# Side-chain edits in a minibinder against an FrmR-family regulator

The surface covered by the binder lies in the largely helical C-terminal part of the target, a DNA-binding transcriptional regulator of the FrmR family from Bacillota. It combines aliphatic and aromatic side chains with polar and charged ones. The binder is a helical miniprotein of 66 residues.

Target sequence: MSSKKGEHNHEHDSGHIHSHVHYHSPEIKKKQINRLSKAIGHLNHVKTMIEEDEDCADVLMQLSAVNSALKSLGKEIINEHMTHCIIHAIEDGDTTAVEEFQKAVQKFI

Starting binder sequence: QPLSREEVLRRFLDLMRANPDNPERFKRAFAEFIRSDDLSRSTFERILRRHGFDPRSIRIIVKFFF

Here is the predicted structure of the unmutated complex.
């Protein structure tokens, strides 16, 4: 869910009552969580395969599929986070988040 | 002499601020790049050009990531 909280027209202090919060689409967050939940379930299945002494080649095939799903999810998370970090840096001058994002992307490419 | 990380970041942010269309243009280009099967520098350069960045801007952006 995306929302703005604590908005007031009055700028009286002792409590800043608005926040500069960048909201992600609730639909995108839900989709990311669902994909992660599916990967967790798949990984639990791989664990069971090992516990049951299933064939090594079959275990490796399933583990590889989990790796691919996680890599794909990471690409989407990076994309969503990139938009947030860059807009924030432009608006607020906060370069720390952008530097951390750059480092994360360099690990993927 | 290679640029410092701080100078690379500064040039990138200056580029994003120089044209109000650049952040959205970059967002679309980056989304296309990260979703592709080829995360190479040459692919990113090609995508950036298609999204309207000139050669100097492309060098600034690519240096930030590569």
């Amino acid at each position: 869910m995306s929302s703005k909280k604590g908005e007031h027209n009055h700028e009286h202090d002792s409590g800043h009552i608005h926040s500069h919060v960048h909201y992600h689409s609730p639909e995108i967050k839900k989709k990311q969580i669902n994909r992660l939940s599916k990967a967790i379930g798949h990984l639990n299945h791989v664990k069971t395969m090992i516990e049951e002494d299933e064939d090594c080649a079959d275990v490796l095939m399933q583990l590889s599929a989990v790796n691919s799903a996680l890599k794909s999810l990471g690409k989407e998370i990076i994309n969503e986070h990139m938009t947030h970090c860059i807009i924030h840096a432009i608006e607020d001058g906060d370069t720390t988040a952008v530097e951390e994002f750059q480092k994360a992307v360099q690990k993927f490419i | 002499q290679p640029l410092s990380r701080e100078e690379v970041l500064r040039r990138f942010l200056d580029l994003m601020r120089a044209n109000p269309d650049n952040p959205e243009r970059f967002k679309r280009a980056f989304a296309e790049f990260i979703r592709s099967d080829d995360l190479s520098r040459s692919t990113f350069e090609r995508i950036l050009r298609r999204h309207g960045f000139d050669p100097r801007s492309i060098r600034i952006i690519v240096k930030f990531f590569f």

Nothing described here has been made or assayed; all structures and binding effects are computed. Each variant is built on the best design so far, called the incumbent, and compared with it. The starting binder is the first incumbent, and all edits are to the binder.

## 1. Positions 36 and 65

Introduced into the incumbent, serine 36 to alanine and phenylalanine 65 to leucine produce a large predicted loss in binding. Ser36, in a loop, only grazes target Lys75, whereas Phe65 in helix 4 rests against target Phe101 and Val105 and hydrogen-bonds through its backbone to Gln106. The variant cannot be placed reliably on the target. Leucine may cover this patch less well than a ring, but the two edits are not separated.

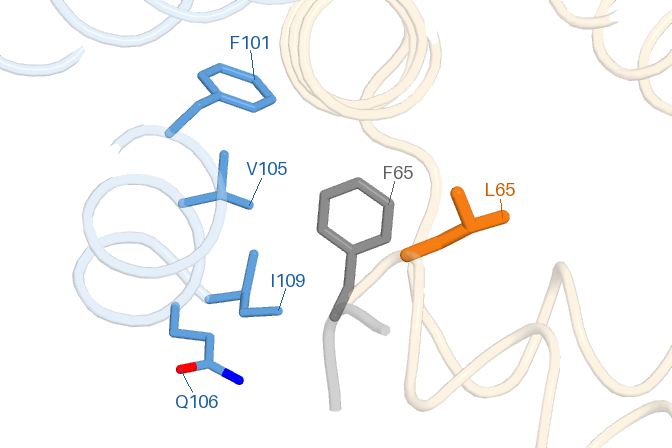
Phenylalanine 65 to leucine, overlaid on the incumbent's pose near target Phe101, Val105, Gln106 and Ile109, with the old side chain gray, the new one orange and target residues blue. Throughout, dashed lines are the polar contacts of just the one model drawn; the text goes by what most predictions agree on, which may be fewer bonds.

## 2. Positions 13 and 17

The edits under evaluation are leucine 13 to alanine and arginine 17 to threonine, and the result is a looser predicted binder than the incumbent. In helix 1, Leu13 touches target Ala89, while Arg17 hydrogen-bonds to the Ala89 backbone and lies against Ile90. No dependable bound model emerges. Both replacements are shorter and may fail to reach the target.

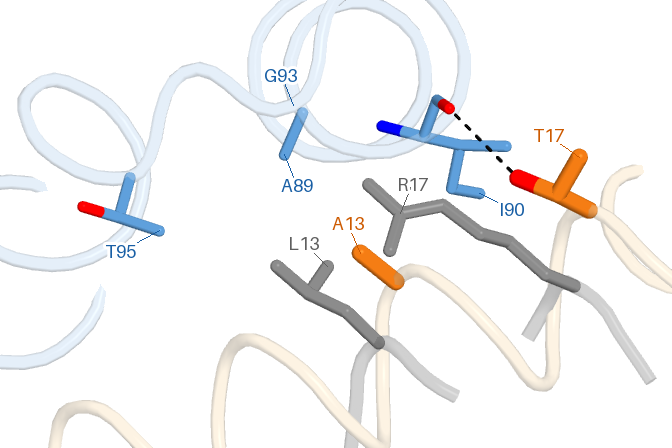
Leucine 13 to alanine and arginine 17 to threonine, with target Ala89, Ile90, Gly93 and Thr95.

## 3. Positions 9 and 26

The variant with leucine 9 to tyrosine and phenylalanine 26 to leucine is predicted to be strongly affinity-reducing. Leu9 in helix 1 sits against target Thr95, Val98 and Glu99, and Phe26 in helix 2 against Met82 and Ile86. The variant's placement is uncertain. Tyrosine could crowd the first site, or leucine could underfill the second.

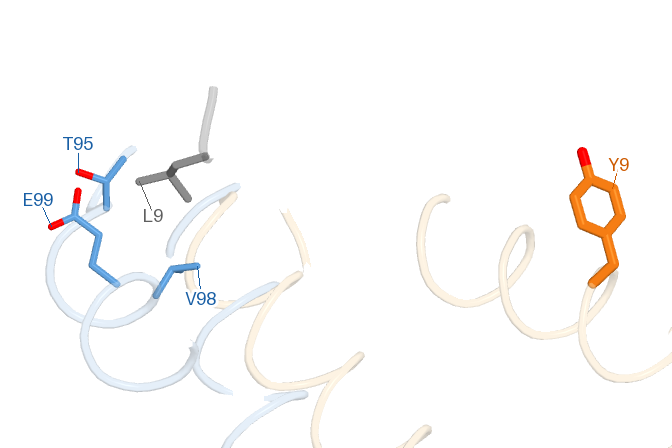
Leucine 9 to tyrosine, overlaid on the incumbent's pose near target Thr95, Val98 and Glu99.

## 4. Positions 39 and 64

Together, leucine 39 to phenylalanine and phenylalanine 64 to glutamine produce a large drop in predicted binding. Loop residue Leu39 meets target Ile109; Phe64 in helix 4 covers Val98 and Gln102, with a backbone hydrogen bond to the latter. The modelling settles on no clear complex. Added bulk beside Ile109 and lost hydrophobic cover over Val98 are both plausible causes.

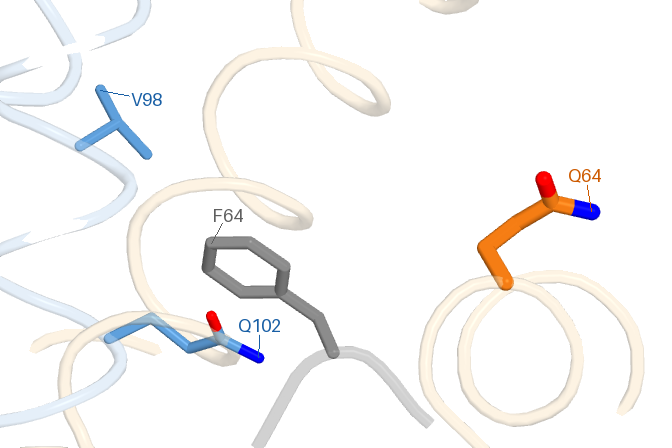
Phenylalanine 64 to glutamine, overlaid on the incumbent's pose near target Val98 and Gln102.

## 5. Position 64

Here phenylalanine 64 to histidine is evaluated alone, and the resulting binder is predicted to be far looser than the incumbent. No trustworthy pose is obtained. Histidine keeps a ring but is smaller and more polar, so the starting interface appears to depend on the hydrophobic contact that phenylalanine makes with target Val98.

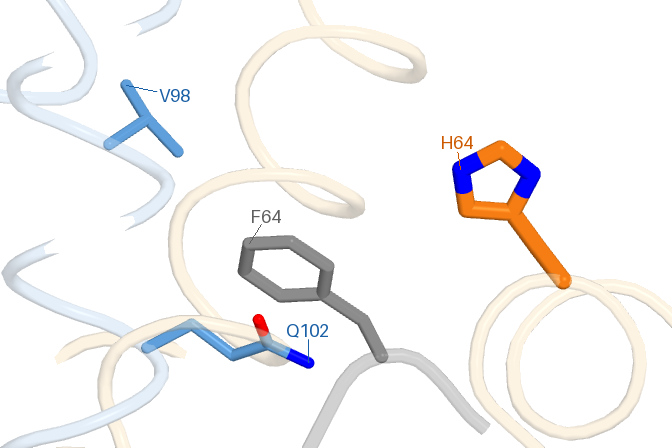
Phenylalanine 64 to histidine, overlaid on the incumbent's pose near target Val98 and Gln102.

## 6. Positions 5 and 34

The pairing of arginine 5 to valine with isoleucine 34 to threonine is computed to be affinity-reducing. Arg5 in helix 1 lies near the like charge of target Lys103; valine removes that repulsion and just brushes Gln102. In helix 2, Ile34 packs against target Lys75 and Ile78, whereas threonine instead makes a backbone hydrogen bond to Lys75 and a hydrogen bond to Asn79. Binder Arg35 also loses its salt bridge to target Glu76. The new polar contacts seem not to repay these losses, although neither edit is isolated.

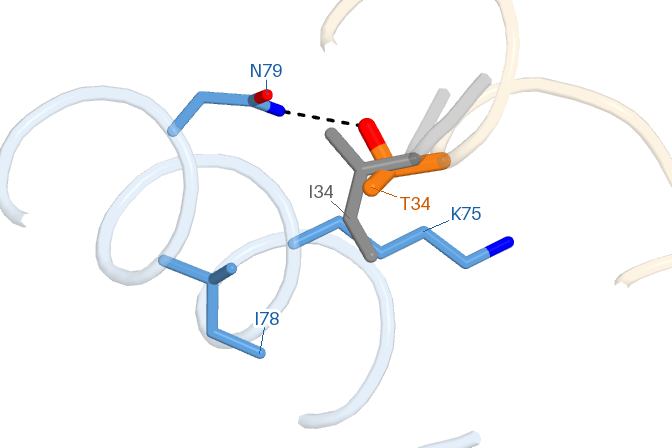
Isoleucine 34 to threonine, with target Lys75, Ile78 and Asn79.

## 7. Position 53

Introduced into the incumbent, phenylalanine 53 to leucine produces a large loss in predicted binding. Phe53 lies in a loop and has no persistent contact with the target, yet the variant finds no well-defined binding position. The contacts do not explain this; the ring may support the binder's own fold.

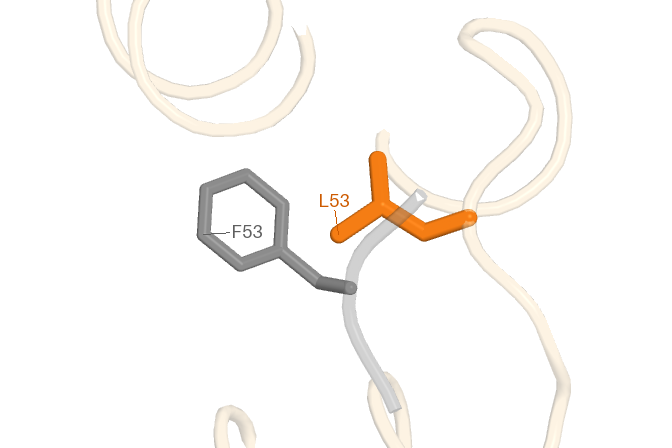
Phenylalanine 53 to leucine, overlaid on the incumbent's pose, with no target residue close enough to be drawn.

## 8. Positions 23 and 64

The edits evaluated are proline 23 to leucine and phenylalanine 64 to histidine, and the result is a far tighter predicted binder than the incumbent. Pro23 in helix 2 touches only target Ile90, while leucine extends across Ile87, Ile90 and Glu91. His64 retains the contacts with target Gln102 but leaves Val98. Binder Phe12 shifts from target Ile86 onto Ile90 and Val98, and Leu13 gains Ile90. Binder Arg17 loses its bond to the Ala89 backbone, and Lys27 its contact with Thr83.

Because His64 alone is unfavorable in variant 5, the gain probably comes from Leu23 enlarging the hydrophobic contact, with Phe12 perhaps compensating at Val98. Both edits are carried forward.

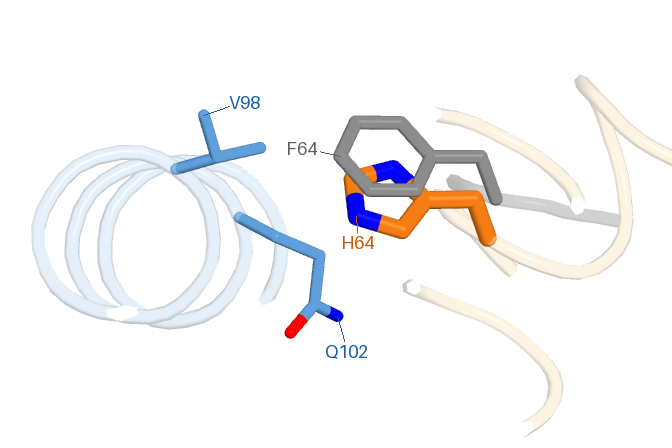
Phenylalanine 64 to histidine, with target Val98 and Gln102.

## 9. Positions 13 and 65

The variant combining leucine 13 to alanine and phenylalanine 65 to tyrosine is predicted to be strongly affinity-reducing. Leu13 now contacts target Ile90, Thr95 and Val98, and Phe65 lies on Phe101. The variant's binding mode is unresolved. Alanine would leave a gap, and tyrosine would bring a hydroxyl into nonpolar surroundings; either could account for the result.

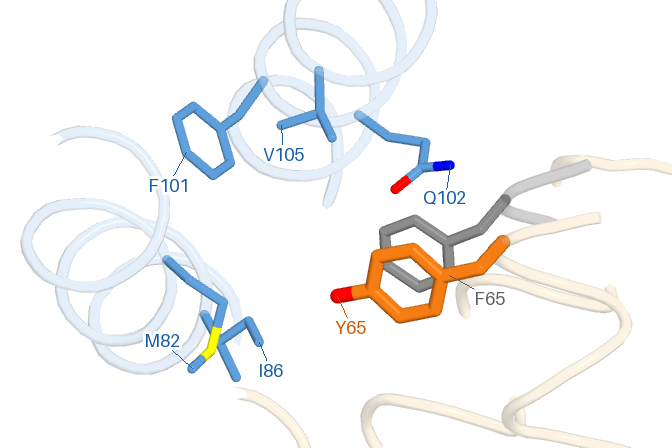
Phenylalanine 65 to tyrosine, with target Met82, Ile86, Phe101, Gln102 and Val105.

## 10. Positions 5 and 12

In the incumbent, arginine 5 to tyrosine and phenylalanine 12 to methionine produce a large fall in predicted binding. Tyr5 settles against target Glu99 and Gln102, where arginine only skims Gln102. Met12, however, gives up the ring's contacts with target Ile90 and Val98 and scarcely reaches Ile86. Binder Leu13 slips from Ile90, Thr95 and Val98 back to Ala89, while Phe26 and Lys27 regain target Ile86 and Thr83. This partial return to the starting arrangement suggests that the Phe12 ring holds helix 1 in place, though Tyr5 may contribute to the shift.

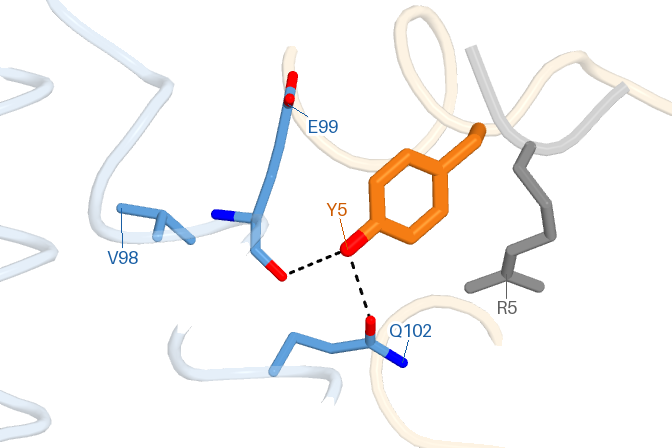
Arginine 5 to tyrosine, with target Val98, Glu99 and Gln102.

## 11. Positions 26 and 35

Under evaluation are phenylalanine 26 to tryptophan and arginine 35 to glutamate, which yield a much looser predicted binder. Phe26 rests on target Met82, and Arg35 in helix 2 forms a salt bridge with Glu76. No credible complex is modelled. Glutamate would turn that attraction into repulsion, and tryptophan may be too bulky beside Met82.

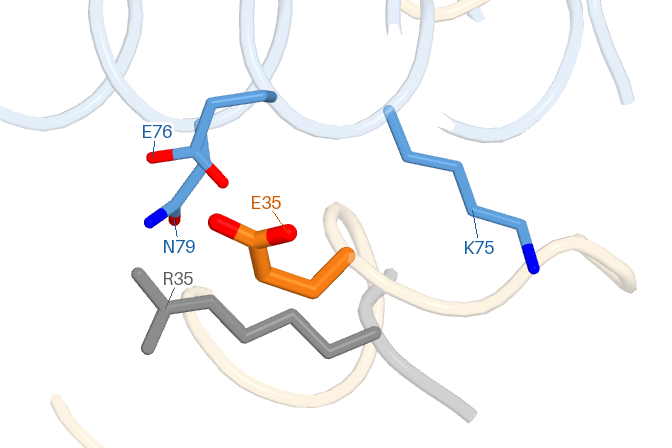
Arginine 35 to glutamate, overlaid on the incumbent's pose near target Lys75, Glu76 and Asn79.

## 12. Positions 13 and 66

The variant with leucine 13 to glutamate and phenylalanine 66 to lysine is computed to be strongly affinity-reducing. Leu13 covers target Ile90, Thr95 and Val98, and the terminal Phe66 covers Ile109. The variant has no reliable docked position. Each edit puts a charge against a largely nonpolar surface, where shedding water is likely to be costly.

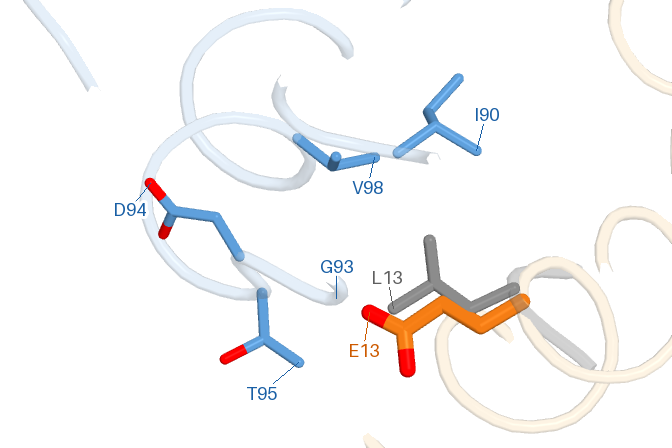
Leucine 13 to glutamate, overlaid on the incumbent's pose near target Ile90, Gly93, Asp94, Thr95 and Val98.

## 13. Position 13

Introduced into the incumbent, leucine 13 to methionine produces a predicted gain in binding. Methionine keeps leucine's contacts with target Ile90, Thr95 and Val98 and adds Gly93. Elsewhere in the binder, Arg17 hydrogen-bonds to the target's Ile90 backbone, Phe65 recovers Val105, and Phe66 makes a backbone hydrogen bond to Gln106. A longer, flexible, nonpolar chain appears to fill this site better, consistent with the losses in variants containing alanine or glutamate here. Met13 is carried forward.

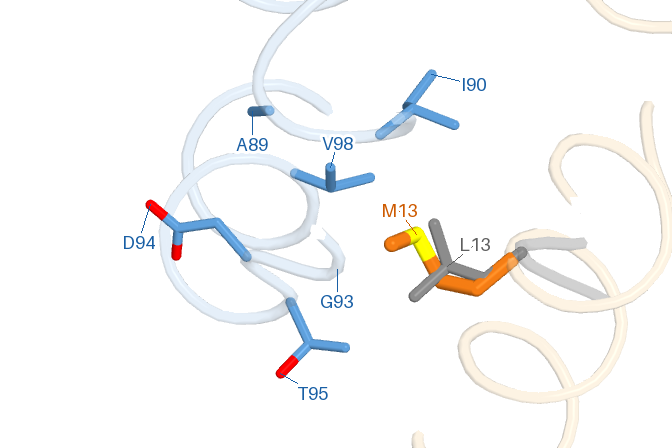
Leucine 13 to methionine, with target Ala89, Ile90, Gly93, Asp94, Thr95 and Val98.

## 14. Position 23

The edit evaluated is leucine 23 to glutamate, and the resulting binder is predicted to be far looser than the incumbent. Leu23 spans target Ile87, Ile90 and Glu91; with glutamate, the bound orientation becomes uncertain. A carboxylate probably suits neither the isoleucines nor the like charge of Glu91, which supports the reading of variant 8.

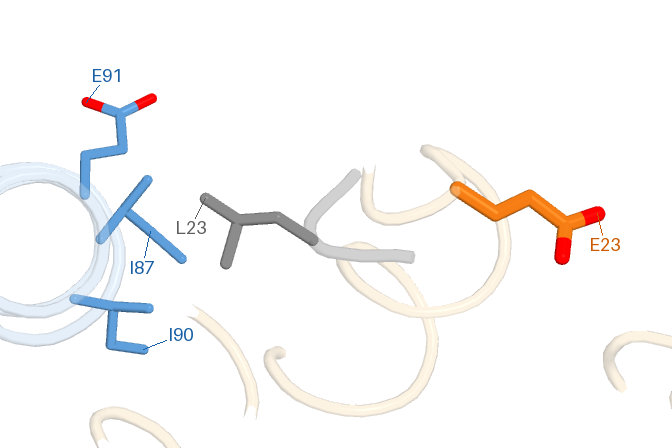
Leucine 23 to glutamate, overlaid on the incumbent's pose near target Ile87, Ile90 and Glu91.

## 15. Position 9

The variant with leucine 9 to isoleucine is predicted to be strongly affinity-reducing. Isoleucine keeps target Thr95 and Glu99 but loses Val98. Binder Arg17 loses contact with target Gly93 and a hydrogen bond to the Glu91 backbone, and Phe66 loses its backbone bond to Gln106. As the two isomers are equal in size, shape is the likely cause: branching nearer the backbone may keep the side chain from Val98 and disturb the seating of helix 1.

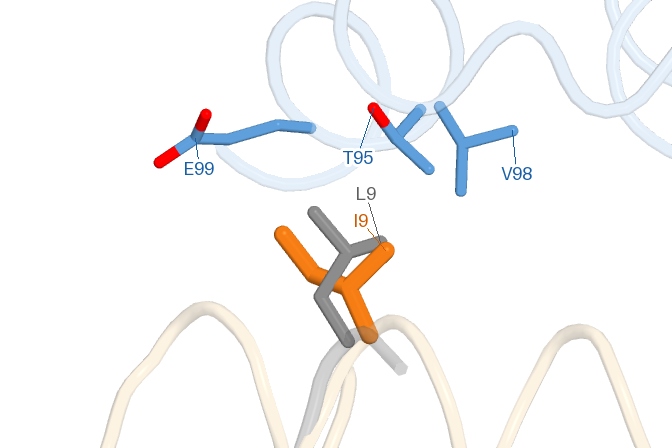
Leucine 9 to isoleucine, with target Thr95, Val98 and Glu99.

## 16. Positions 31 and 33

Added to the incumbent, alanine 31 to serine and phenylalanine 33 to tryptophan produce a gain in predicted binding. Both lie in helix 2. Ala31 hardly meets target Asn79, whereas the serine hydrogen-bonds to it. Phe33 has no lasting target contact, but the larger tryptophan reaches Val105 and Ile109. These additions appear to outweigh the loss of binder Arg17's contact with Gly93 and Phe66's backbone bond to Gln106. Their separate shares are unknown, and both edits are carried forward.

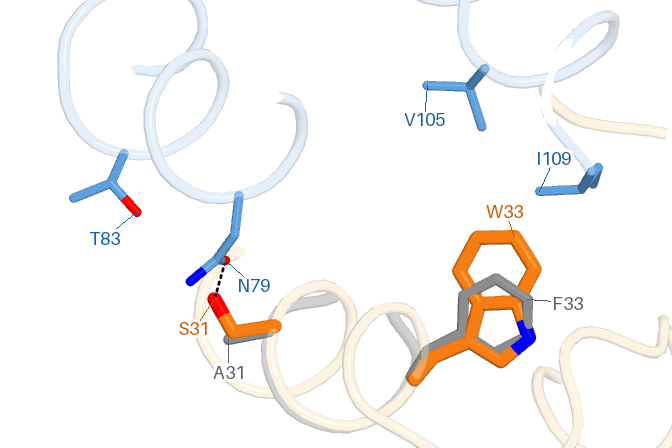
Alanine 31 to serine and phenylalanine 33 to tryptophan, with target Asn79, Thr83, Val105 and Ile109.

## 17. Positions 23 and 35

The edits evaluated are leucine 23 to glutamate and arginine 35 to proline, and the result is a much looser predicted binder. They remove the nonpolar cover on target Ile87 and Ile90 and the salt bridge to Glu76, and no convincing bound structure results. Proline could also distort helix 2, but Glu23 alone causes a large loss in variant 14, so little can be concluded about position 35.

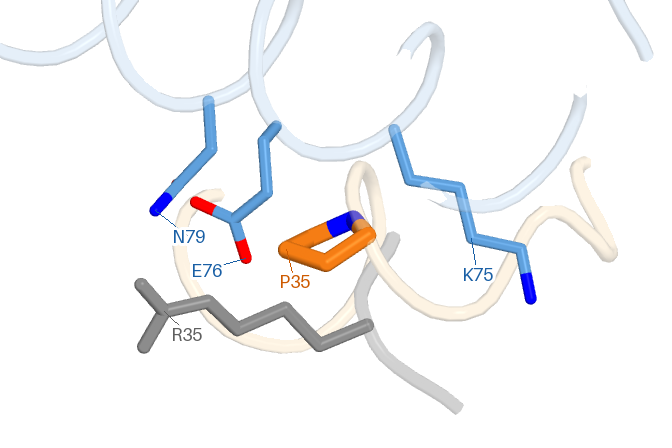
Arginine 35 to proline, overlaid on the incumbent's pose near target Lys75, Glu76 and Asn79.

## 18. Position 5

The variant with arginine 5 to glutamate is computed to be roughly affinity-neutral. Arginine makes only glancing contact with target Gln102, and glutamate lies near the like charge of Glu99. Binder Arg17 regains target Gly93, while Leu9 loses Thr95. Tolerance of a charge reversal suggests that position 5 is peripheral. The incumbent is retained.

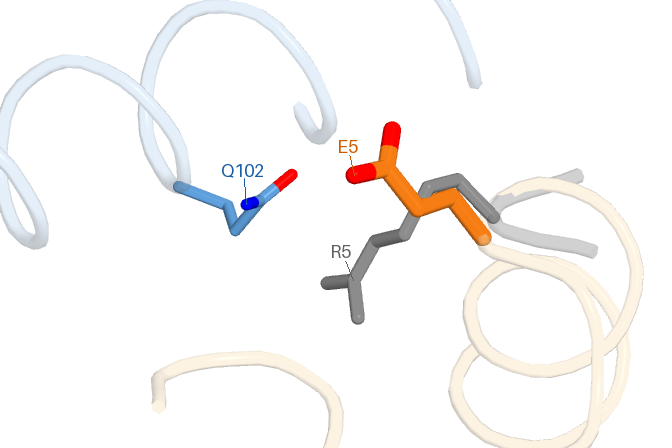
Arginine 5 to glutamate, with target Gln102.

## The final design

The best design is variant 16, which differs from the start by Met13, Leu23, Ser31, Trp33 and His64. Its interface is modelled with confidence, and it is predicted to bind far better than the starting binder.

Final binder sequence: QPLSREEVLRRFMDLMRANPDNLERFKRAFSEWIRSDDLSRSTFERILRRHGFDPRSIRIIVKHFF

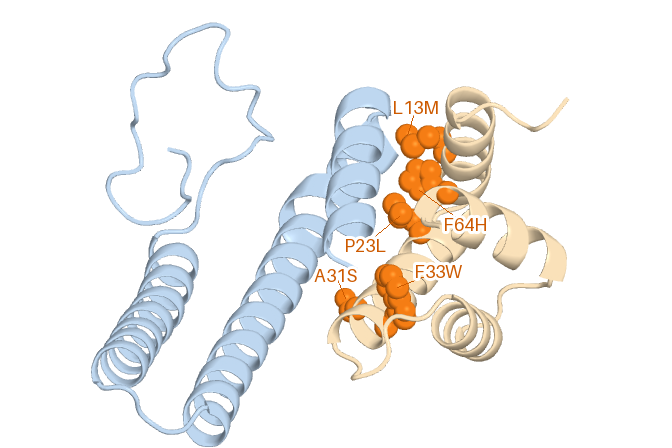
The final complex, with the target pale blue, the binder pale orange and side chains that differ from the start as orange spheres.

## What the target wants from a binder

The predictions favor close-fitting nonpolar side chains over target Ile87, Ile90 and Val98. Binder Leu23 spans the isoleucines, Met13 extends from Ile90 to Gly93, Thr95 and Val98, and Phe12 bridges Ile90 and Val98. At position 9, leucine is preferred to isoleucine.

Aromatic residues cover the adjoining surface formed by target Ile78, Met82, Phe101, Val105 and Ile109. These are binder Phe26, Phe30 (never varied), Trp33, Phe65 and Phe66, assisted by the aliphatic Ile34 and Leu39. Polar groups fit where they have a partner without displacing packing, as with binder Ser31 at target Asn79, Arg35 at Glu76 and Arg17 at the Ile90 backbone. Evidence for many of these positions comes only from paired edits.

The predictions disfavor charge on the hydrophobic patches, most clearly at binder position 23, and, less certainly, shortening at position 13 or loss of the ring at position 12. Histidine at position 64 is accommodated only in designs that also carry Leu23. Position 5 tolerates either charge, whereas Phe53 is best kept even though it lies away from the target.